User: I want to learn what makes a nanobody bind this target better. The target is an ABM domain-containing protein from Actinomycetes, possibly one domain of a longer chain.
Target sequence: MSNGQLDLVFRFRVKHGKLEQFQKAIDRILPVVEEKEPYVLEYNIYKNAEGVYTQHERYIDEDAMFRHLEVTAEGQKEWAEATEVEEVNVLGDASDRFWDLFGSPRTHAYSLFRNVKR
Starting nanobody: QVQLQESGGGLVQAGGSLRLSCAASGRTSSLFAMGWFRQAPGKEREFVATVWLESDTIVYADFVKGRFTLSRDNAKNMVYLQMNSLKPEDTAVYYCGAITKVIGAFDAKGYPYWGQGTQVTVSS

Predicted complex (target, then binder):
């Protein structure tokens, strides 16, 4: 287990009329994660019956999270145009630089409290 | 605390080229990205291109289709937009923007710093 592991859990909706763009963004991003980004440990997208999404990303460390954004930047643009993010939960100890770049009223910090590791 | 100044706009015939420049000054070390947006009359500011200043990652809007190239000069805090194969539809005021945050970097509403804009007019 790495002491630098960082998870993002965020909730979003797809903008009206943007479902196809959202799907194309996902189709551009996911193969890259699978084939080229072994430092991305989890990349899970969940949807409820009301059309709200919750996405869970797990990174070996903060640098991995930034590298993911750079490597998939074109897909991230398409994703950002198609979505409205409602809440971001940051799980793990992120740096001051992370918070300088990602801090907002919708972005919340959580430090590990207790865990079970197998 | 960041000031931006654009230059290079003008009138050009369809098929022509222009190069826009944006000079940044002030507390530029806090910036995540600089980018270009454009605004045609009666429309909202539209994303054109951005560069992430630490990684030099560049992202273009789809309508660019390889016609525009964003570049920069780190030593001079300059960002350039080379616009080739210009069309009348490219007529707009072009704005340089700068942002300190990753979220919102593709959306004009996320940018706290703007230049005054430079007019680009492409005639038929």
């Amino acid at each position: 287990m790495s002491n630098g592991q960082l998870d993002l859990v965020f909730r979003f909706r797809v903008k009206h009329g943007k479902l196809e763009q959202f799907q194309k963004a996902i189709d551009r991003i996911l193969p890259v994660v699978e084939e080229k980004e072994p430092y991305v440990l989890e990349y899970n997208i969940y949807k409820n019956a009301e059309g709200v999404y919750t996405q869970h990303e797990r990174y070996i460390d903060e640098d991995a999270m930034f590298r993911h954004l750079e490597v998939t930047a074109e897909g991230q643009k398409e994703w950002a145009e198609a979505t409205e993010v409602e809440e971001v939960n940051v799980l793990g100890d992120a740096s001051d630089r992370f918070w300088d770049l990602f801090g907002s009223p919708r972005t919340h910090a959580y430090s590990l409290f207790r865990n079970v590791k197998r | 605390q960041v000031q931006l100044q654009e230059s290079g706009g003008g009138l050009v015939q369809a098929g022509g080229s222009l190069r826009l420049s944006c000079a940044a000054s002030g507390r530029t070390s806090s910036l995540f990205a600089m980018g270009w947006f454009r605004q045609a009359p009666g429309k909202e500011r539209e994303f054109v291109a951005t560069v992430w200043l630490e990684s030099d990652t560049i992202v273009y809007a789809d309508f660019v289709k390889g016609r525009f190239t964003l570049s920069r000069d780190n030593a001079k805090n300059m960002v350039y937009l080379q616009m080739n194969s210009l069309k009348p539809e490219d007529t707009a005021v072009y704005y340089c923007g700068a942002i300190t945050k990753v979220i919102g970097a593709f959306d004009a509403k996320g940018y706290p710093y703007w230049g005054q804009g430079t007019q680009v007019t492409v005639s038929s």
How does the starting design sit?

Reply: Number both chains sequentially along the sequences shown. In the model, the nanobody covers target helices that include Leu69 to Glu81 and Arg97 to Phe102. From its CDR1, Phe32 touches target Leu101. From CDR2, Trp52 lies over Leu69, Glu70 and Ala73, Ser55 touches Glu70, Val59 rests on Ala73, Glu74 and Lys77, and Glu54 forms a salt bridge with Arg97. In CDR3, the Lys101 side chain hydrogen-bonds to the backbone of Asp100 and Gly103, Val102 pairs backbone to backbone with Leu101, Ile103 meets Phe102, and Phe106 meets Lys77, as does framework Phe47. Structures and binding verdicts alike are computed from a modeled interface, not measured.

User: That design is the baseline, then. Does Trp52 to Leu hurt the binder's binding?

Reply: Yes, the prediction is a large loss, so the baseline stays. Trp52, in CDR2, covers target Leu69, Glu70 and Ala73 with a broad aromatic ring. With Leu52 the model no longer settles on a reliable placement. Leu is still greasy but smaller and not aromatic, which probably leaves this patch poorly covered.

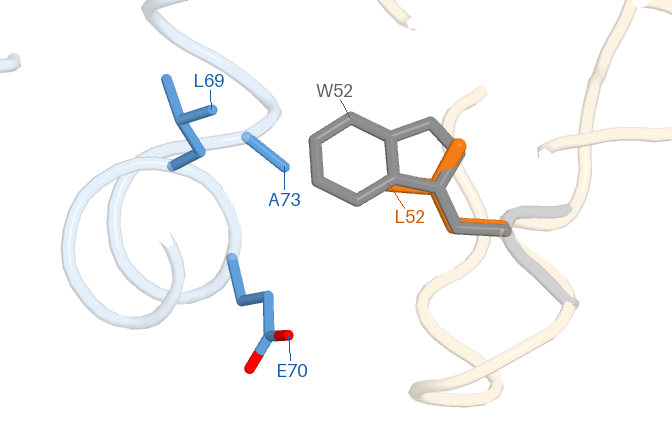
Trp52 to Leu, laid onto the earlier pose, near target Leu69, Glu70 and Ala73; old side chain gray, new one orange, target residues blue. Only one of the repeated predictions is pictured each time, with dashes for its possible hydrogen bonds; a bond that most other predictions lack is treated as absent in the text.

User: Any binding penalty from Ile103 to Lys, in CDR3?

Reply: Yes, a heavy predicted penalty; the baseline is unchanged. Ile103 makes a greasy contact with the ring of target Phe102. The Lys103 mutant has no dependable modeled pose. A likely reason is that a charged side chain is a poor replacement for a nonpolar one against Phe102.

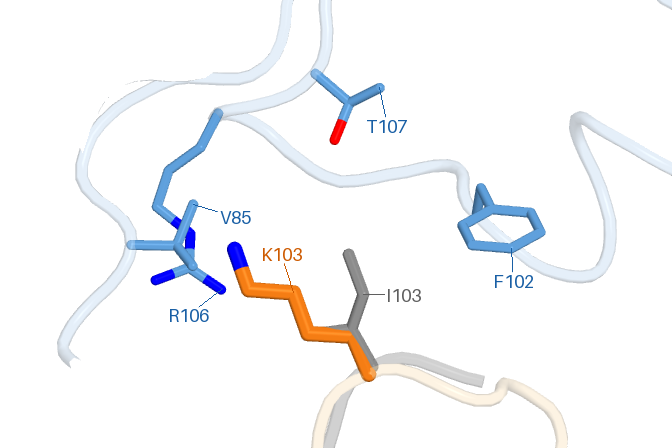
Ile103 to Lys, laid onto the earlier pose, with target Val85, Phe102, Arg106 and Thr107.

User: After Ser55 to Thr, is predicted binding to the target going down?

Reply: Yes, it goes down sharply in the prediction, and the baseline holds. Ser55 is a small CDR2 residue touching target Glu70. Thr keeps the hydroxyl and adds only a little bulk, yet the model loses its confident placement. Limited room beside Glu70 may be the cause, though there are no reliable new contacts to confirm it.

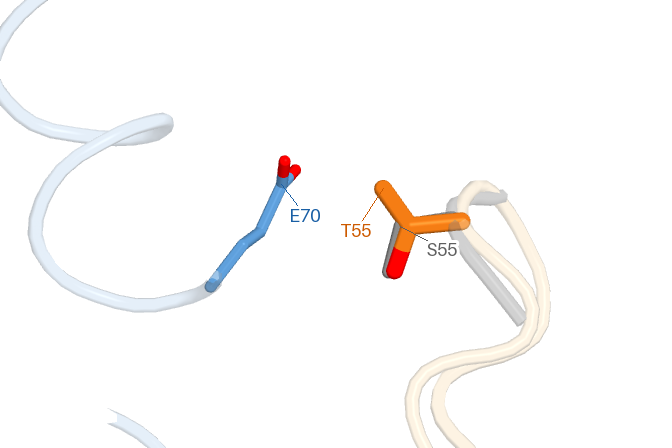
Ser55 to Thr, laid onto the earlier pose, beside target Glu70.

User: Tell me whether Thr57 to Lys, also in CDR2, leaves the binder better or worse than the baseline.

Reply: Worse, by a wide predicted margin, so Thr57 stays. It only grazes target Glu70 and Ala73. Lys57 might be expected to attract the negative Glu70, but the model finds no trustworthy pose for the mutant. Perhaps a long, charged side chain suits this spot less than a compact one.

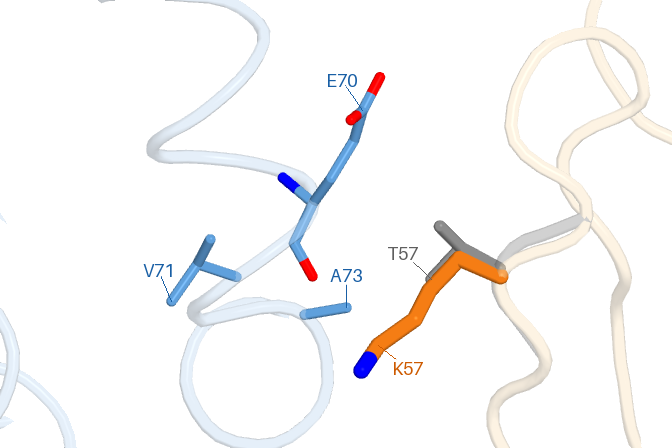
Thr57 to Lys, laid onto the earlier pose, near target Glu70, Val71 and Ala73.

User: Any binding benefit from Ser55 to Tyr, a much larger change at that CDR2 position?

Reply: None; it is predicted to be a serious liability, and the baseline remains. Ser55 touches target Glu70, and no confident arrangement replaces that contact once Tyr55 is in place. As with Thr, added size is a plausible problem.

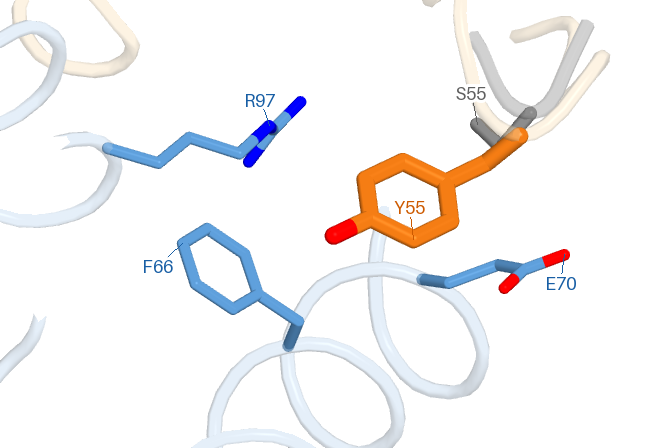
Ser55 to Tyr, with target Phe66, Glu70 and Arg97.

User: How would you classify Glu54 to Pro: affinity-enhancing, affinity-reducing or neutral?

Reply: Affinity-reducing, and strongly so by prediction; the baseline keeps Glu54. This CDR2 residue pairs its negative charge with target Arg97. Pro has no charge to offer, so the salt bridge cannot form, and the model gives no reliable pose. Pro's rigidity could also disturb the loop, so the lost charge may not be the whole story.

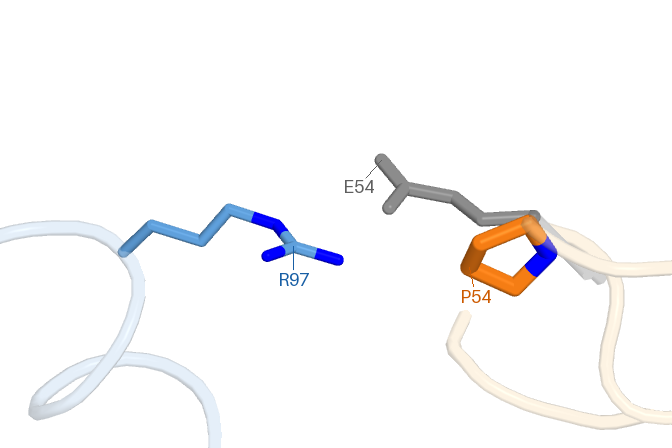
Glu54 to Pro, near target Arg97.

User: Does Thr100 to Lys, at the start of CDR3, hurt binding?

Reply: No, it helps: predicted binding improves, and the mutant becomes the new baseline. The contacts don't show why. Thr100 and Lys100 alike come only marginally close to target Asp100 and Leu101. The added positive charge may be favorable near the negative Asp100, but no salt bridge appears in the model.

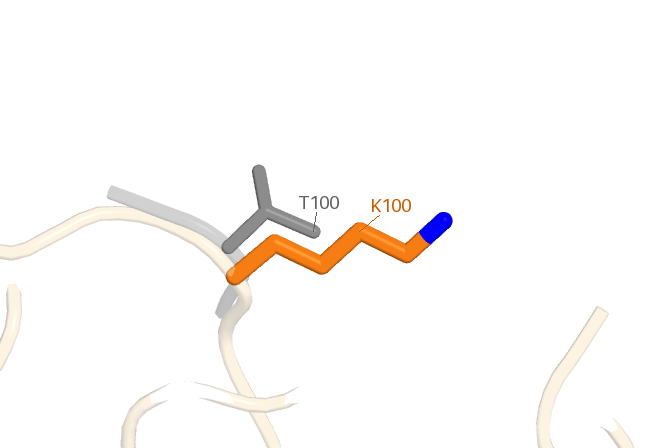
Thr100 to Lys, with no target residue close enough to be drawn.

User: With Lys100 kept, any binding penalty from Val102 to Tyr?

Reply: None; it's a predicted bonus, and this mutant becomes the baseline. Val102 touches target Leu101 and Phe102 and has a backbone-to-backbone hydrogen bond with Leu101. Tyr102 keeps that bond and the Phe102 contact, but its side chain reaches Leu69 instead of Leu101. Nearby, Phe106 gains a contact with Gln76, while Lys101 loses its packing against Leu101. The larger aromatic side chain probably suits the greasy Leu69 and Phe102 surface.

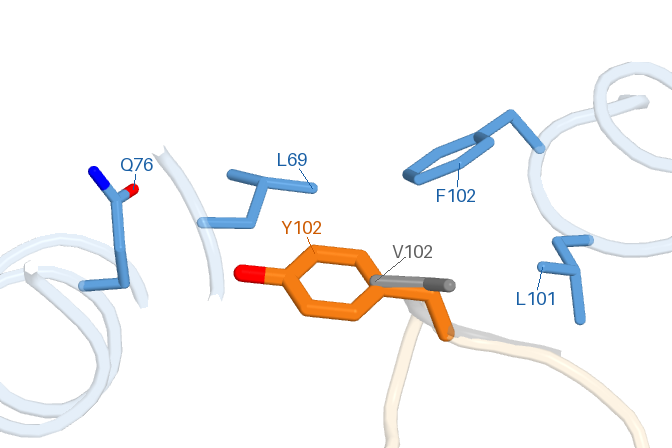
Val102 to Tyr, with target Leu69, Gln76, Leu101 and Phe102.

User: So the baseline now has Lys100 and Tyr102. After Tyr102 to Glu, is binding predicted to go down?

Reply: Yes, it drops steeply in the prediction, and Tyr102 stays. That ring sits against target Leu69 and Phe102. For Glu102 the model finds no convincing pose. A negative charge is probably a poor match for two greasy neighbors.

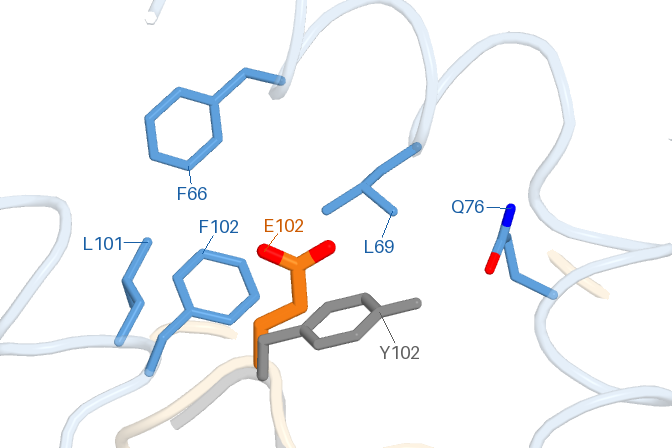
Tyr102 to Glu, laid onto the earlier pose, with target Phe66, Leu69, Gln76, Leu101 and Phe102.

User: Back in CDR2, does Thr57 to Glu leave the binder better or worse than the baseline?

Reply: Much worse, by prediction, so the baseline is unchanged. In this baseline Thr57 touches target Glu70. Glu57 keeps that contact and adds Ala73, but Phe106 loses Gln76. Placing a negative charge beside Glu70 may be unfavorable. Since positive Lys also failed in the earlier background, charge sign alone doesn't account for this position; both replacements are longer and charged.

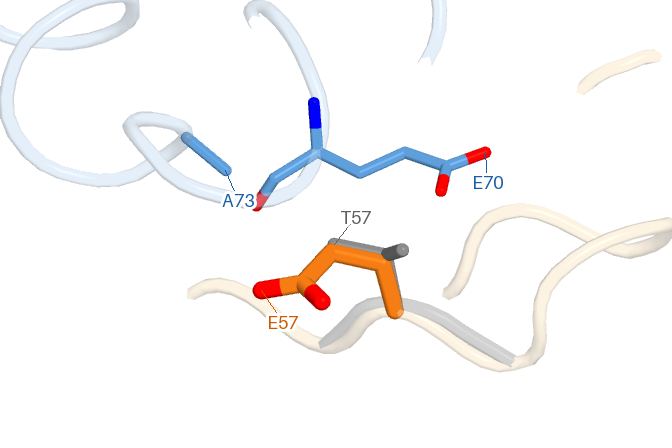
Thr57 to Glu, near target Glu70 and Ala73.

User: Any binding benefit from Phe106 to Tyr, in CDR3?

Reply: None; it's a predicted liability, though not one of the large ones. The baseline keeps Phe106, which touches target Gln76 and Lys77. Tyr106 retains Lys77 but loses Gln76. The ring is still there, so the added polar hydroxyl is a possible culprit.

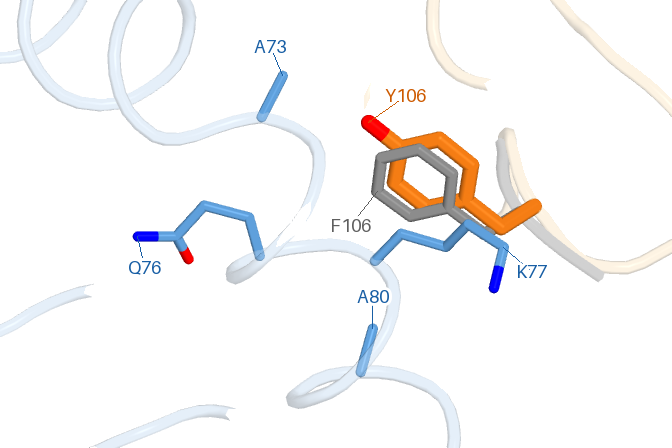
Phe106 to Tyr, with target Ala73, Gln76, Lys77 and Ala80.

User: How would you classify Tyr102 to Ile?

Reply: Affinity-reducing, with a large predicted loss; Tyr102 remains in the baseline. Ile102 keeps the backbone hydrogen bond with target Leu101 and the Phe102 contact. Its side chain touches Leu101 rather than Leu69, and Lys101 packs against Leu101 again. Ile is greasy, so the likely shortfall is the lost aromatic ring and its reach to Leu69.

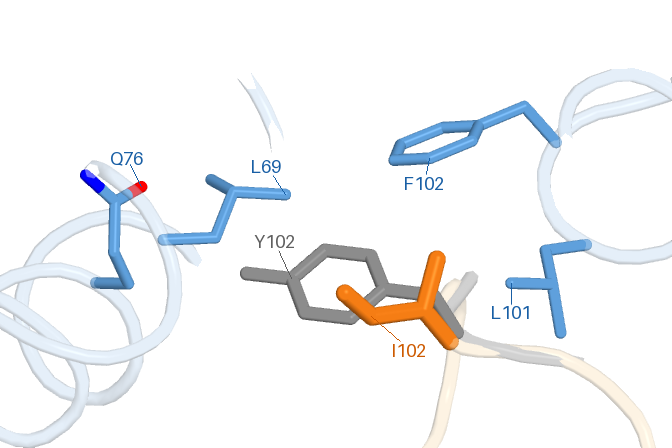
Tyr102 to Ile, with target Leu69, Gln76, Leu101 and Phe102.

User: Does Glu54 to Asp, the shorter acid, hurt binding?

Reply: No, predicted binding is essentially unchanged, and the baseline is kept as it was. Both Glu54 and Asp54 form a salt bridge with target Arg97. Preserving the negative charge seems to matter more here than the small difference in length.

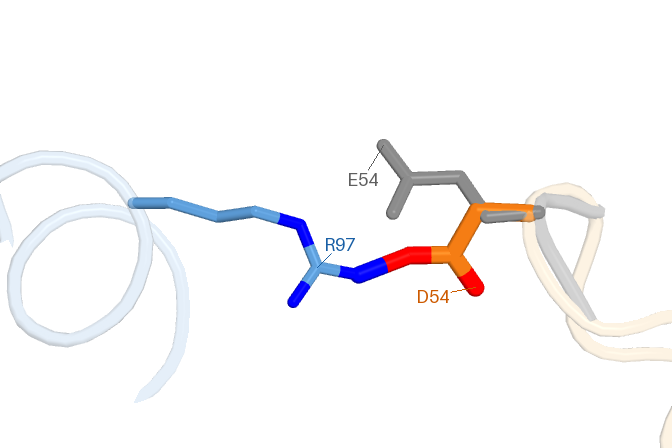
Glu54 to Asp, near target Arg97.

User: Any binding penalty from Phe32 to Met, in CDR1?

Reply: Yes, a large predicted one, so Phe32 stays. Its ring touches target Leu101. Met32 is also nonpolar, but the model has no confident pose for it. Losing the aromatic ring is a reasonable explanation.

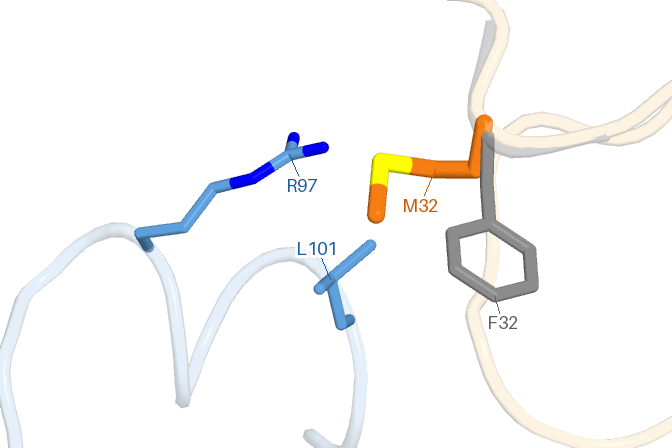
Phe32 to Met, laid onto the earlier pose, with target Arg97 and Leu101.

User: Ser55 to Tyr was tried before Lys100 and Tyr102 were in place. On the current baseline, does binding go down after that substitution?

Reply: Yes, it goes down in the prediction, though less drastically than before, and Ser55 is retained. This time there is a usable pose. Tyr55 keeps target Glu70 and adds Phe66, while binder Lys65 gains a salt bridge with Glu74. Phe106, however, loses Gln76. The extra contacts evidently don't compensate in the model; bulk at this position remains a likely cost.

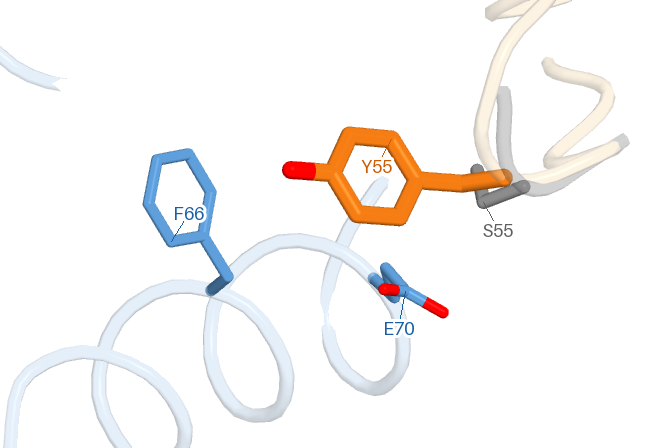
Ser55 to Tyr on the later baseline, with target Phe66 and Glu70.

User: Does Phe32 to Tyr leave the binder better or worse than the baseline?

Reply: Much worse, in the prediction, and the baseline stands. Tyr32 still touches target Leu101, just as Phe32 does, so the listed contacts don't explain the size of the drop. The ring is preserved, which leaves the added polar hydroxyl against a greasy residue as a tentative reason.

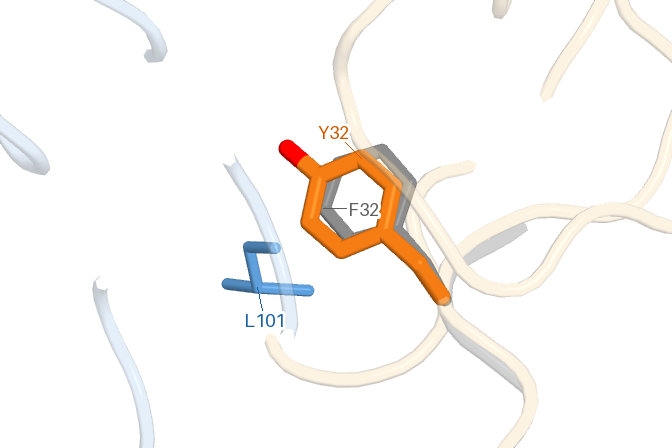
Phe32 to Tyr, near target Leu101.

User: Which design comes out best overall?

Reply: The baseline carrying Thr100 to Lys and Val102 to Tyr. It is predicted to bind far better than the starting design, with a confident modeled interface.
Final nanobody: QVQLQESGGGLVQAGGSLRLSCAASGRTSSLFAMGWFRQAPGKEREFVATVWLESDTIVYADFVKGRFTLSRDNAKNMVYLQMNSLKPEDTAVYYCGAIKKYIGAFDAKGYPYWGQGTQVTVSS

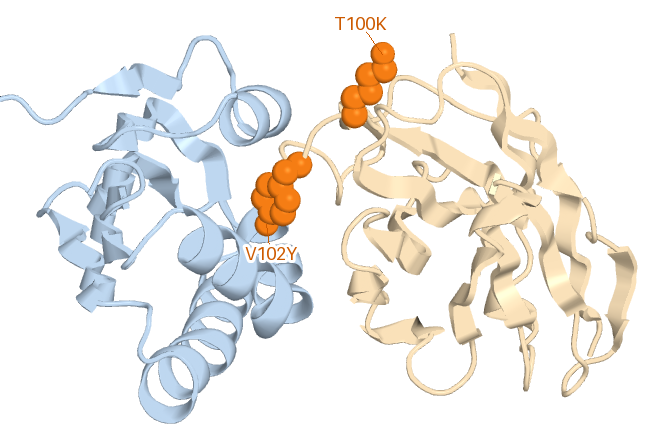
The whole final complex, target pale blue and binder pale orange, with the side chains that differ from the start as orange spheres.

User: What does this target want from a binder?

Reply: The predictions favor a greasy, aromatic surface with a few well-placed charges. Trp52 should stay broad and aromatic over Leu69, Glu70 and Ala73; Leu fails there. Position 32 favors Phe against Leu101, since neither Met nor Tyr substitutes for it. At 102, Tyr beats Val, Ile and Glu, which points to an aromatic side chain reaching Leu69 and Phe102. Ile103 should stay nonpolar beside Phe102, at least rather than become Lys, and Phe106 is preferred over Tyr near Gln76 and Lys77.

Position 54 needs a negative charge for Arg97, and Glu or Asp will do. Lys100 is favored over Thr, for reasons the contacts leave open. Near Glu70, keep Ser55 small and Thr57 compact and uncharged: Thr and Tyr fail at 55, Lys and Glu at 57. Phe47, Val59 and Lys101 also make contacts, but no substitution tests them. Asp62 lies near the like-charged Glu78, an untested weak spot. All of this is modeled guidance; whether any of these designs really binds is unknown.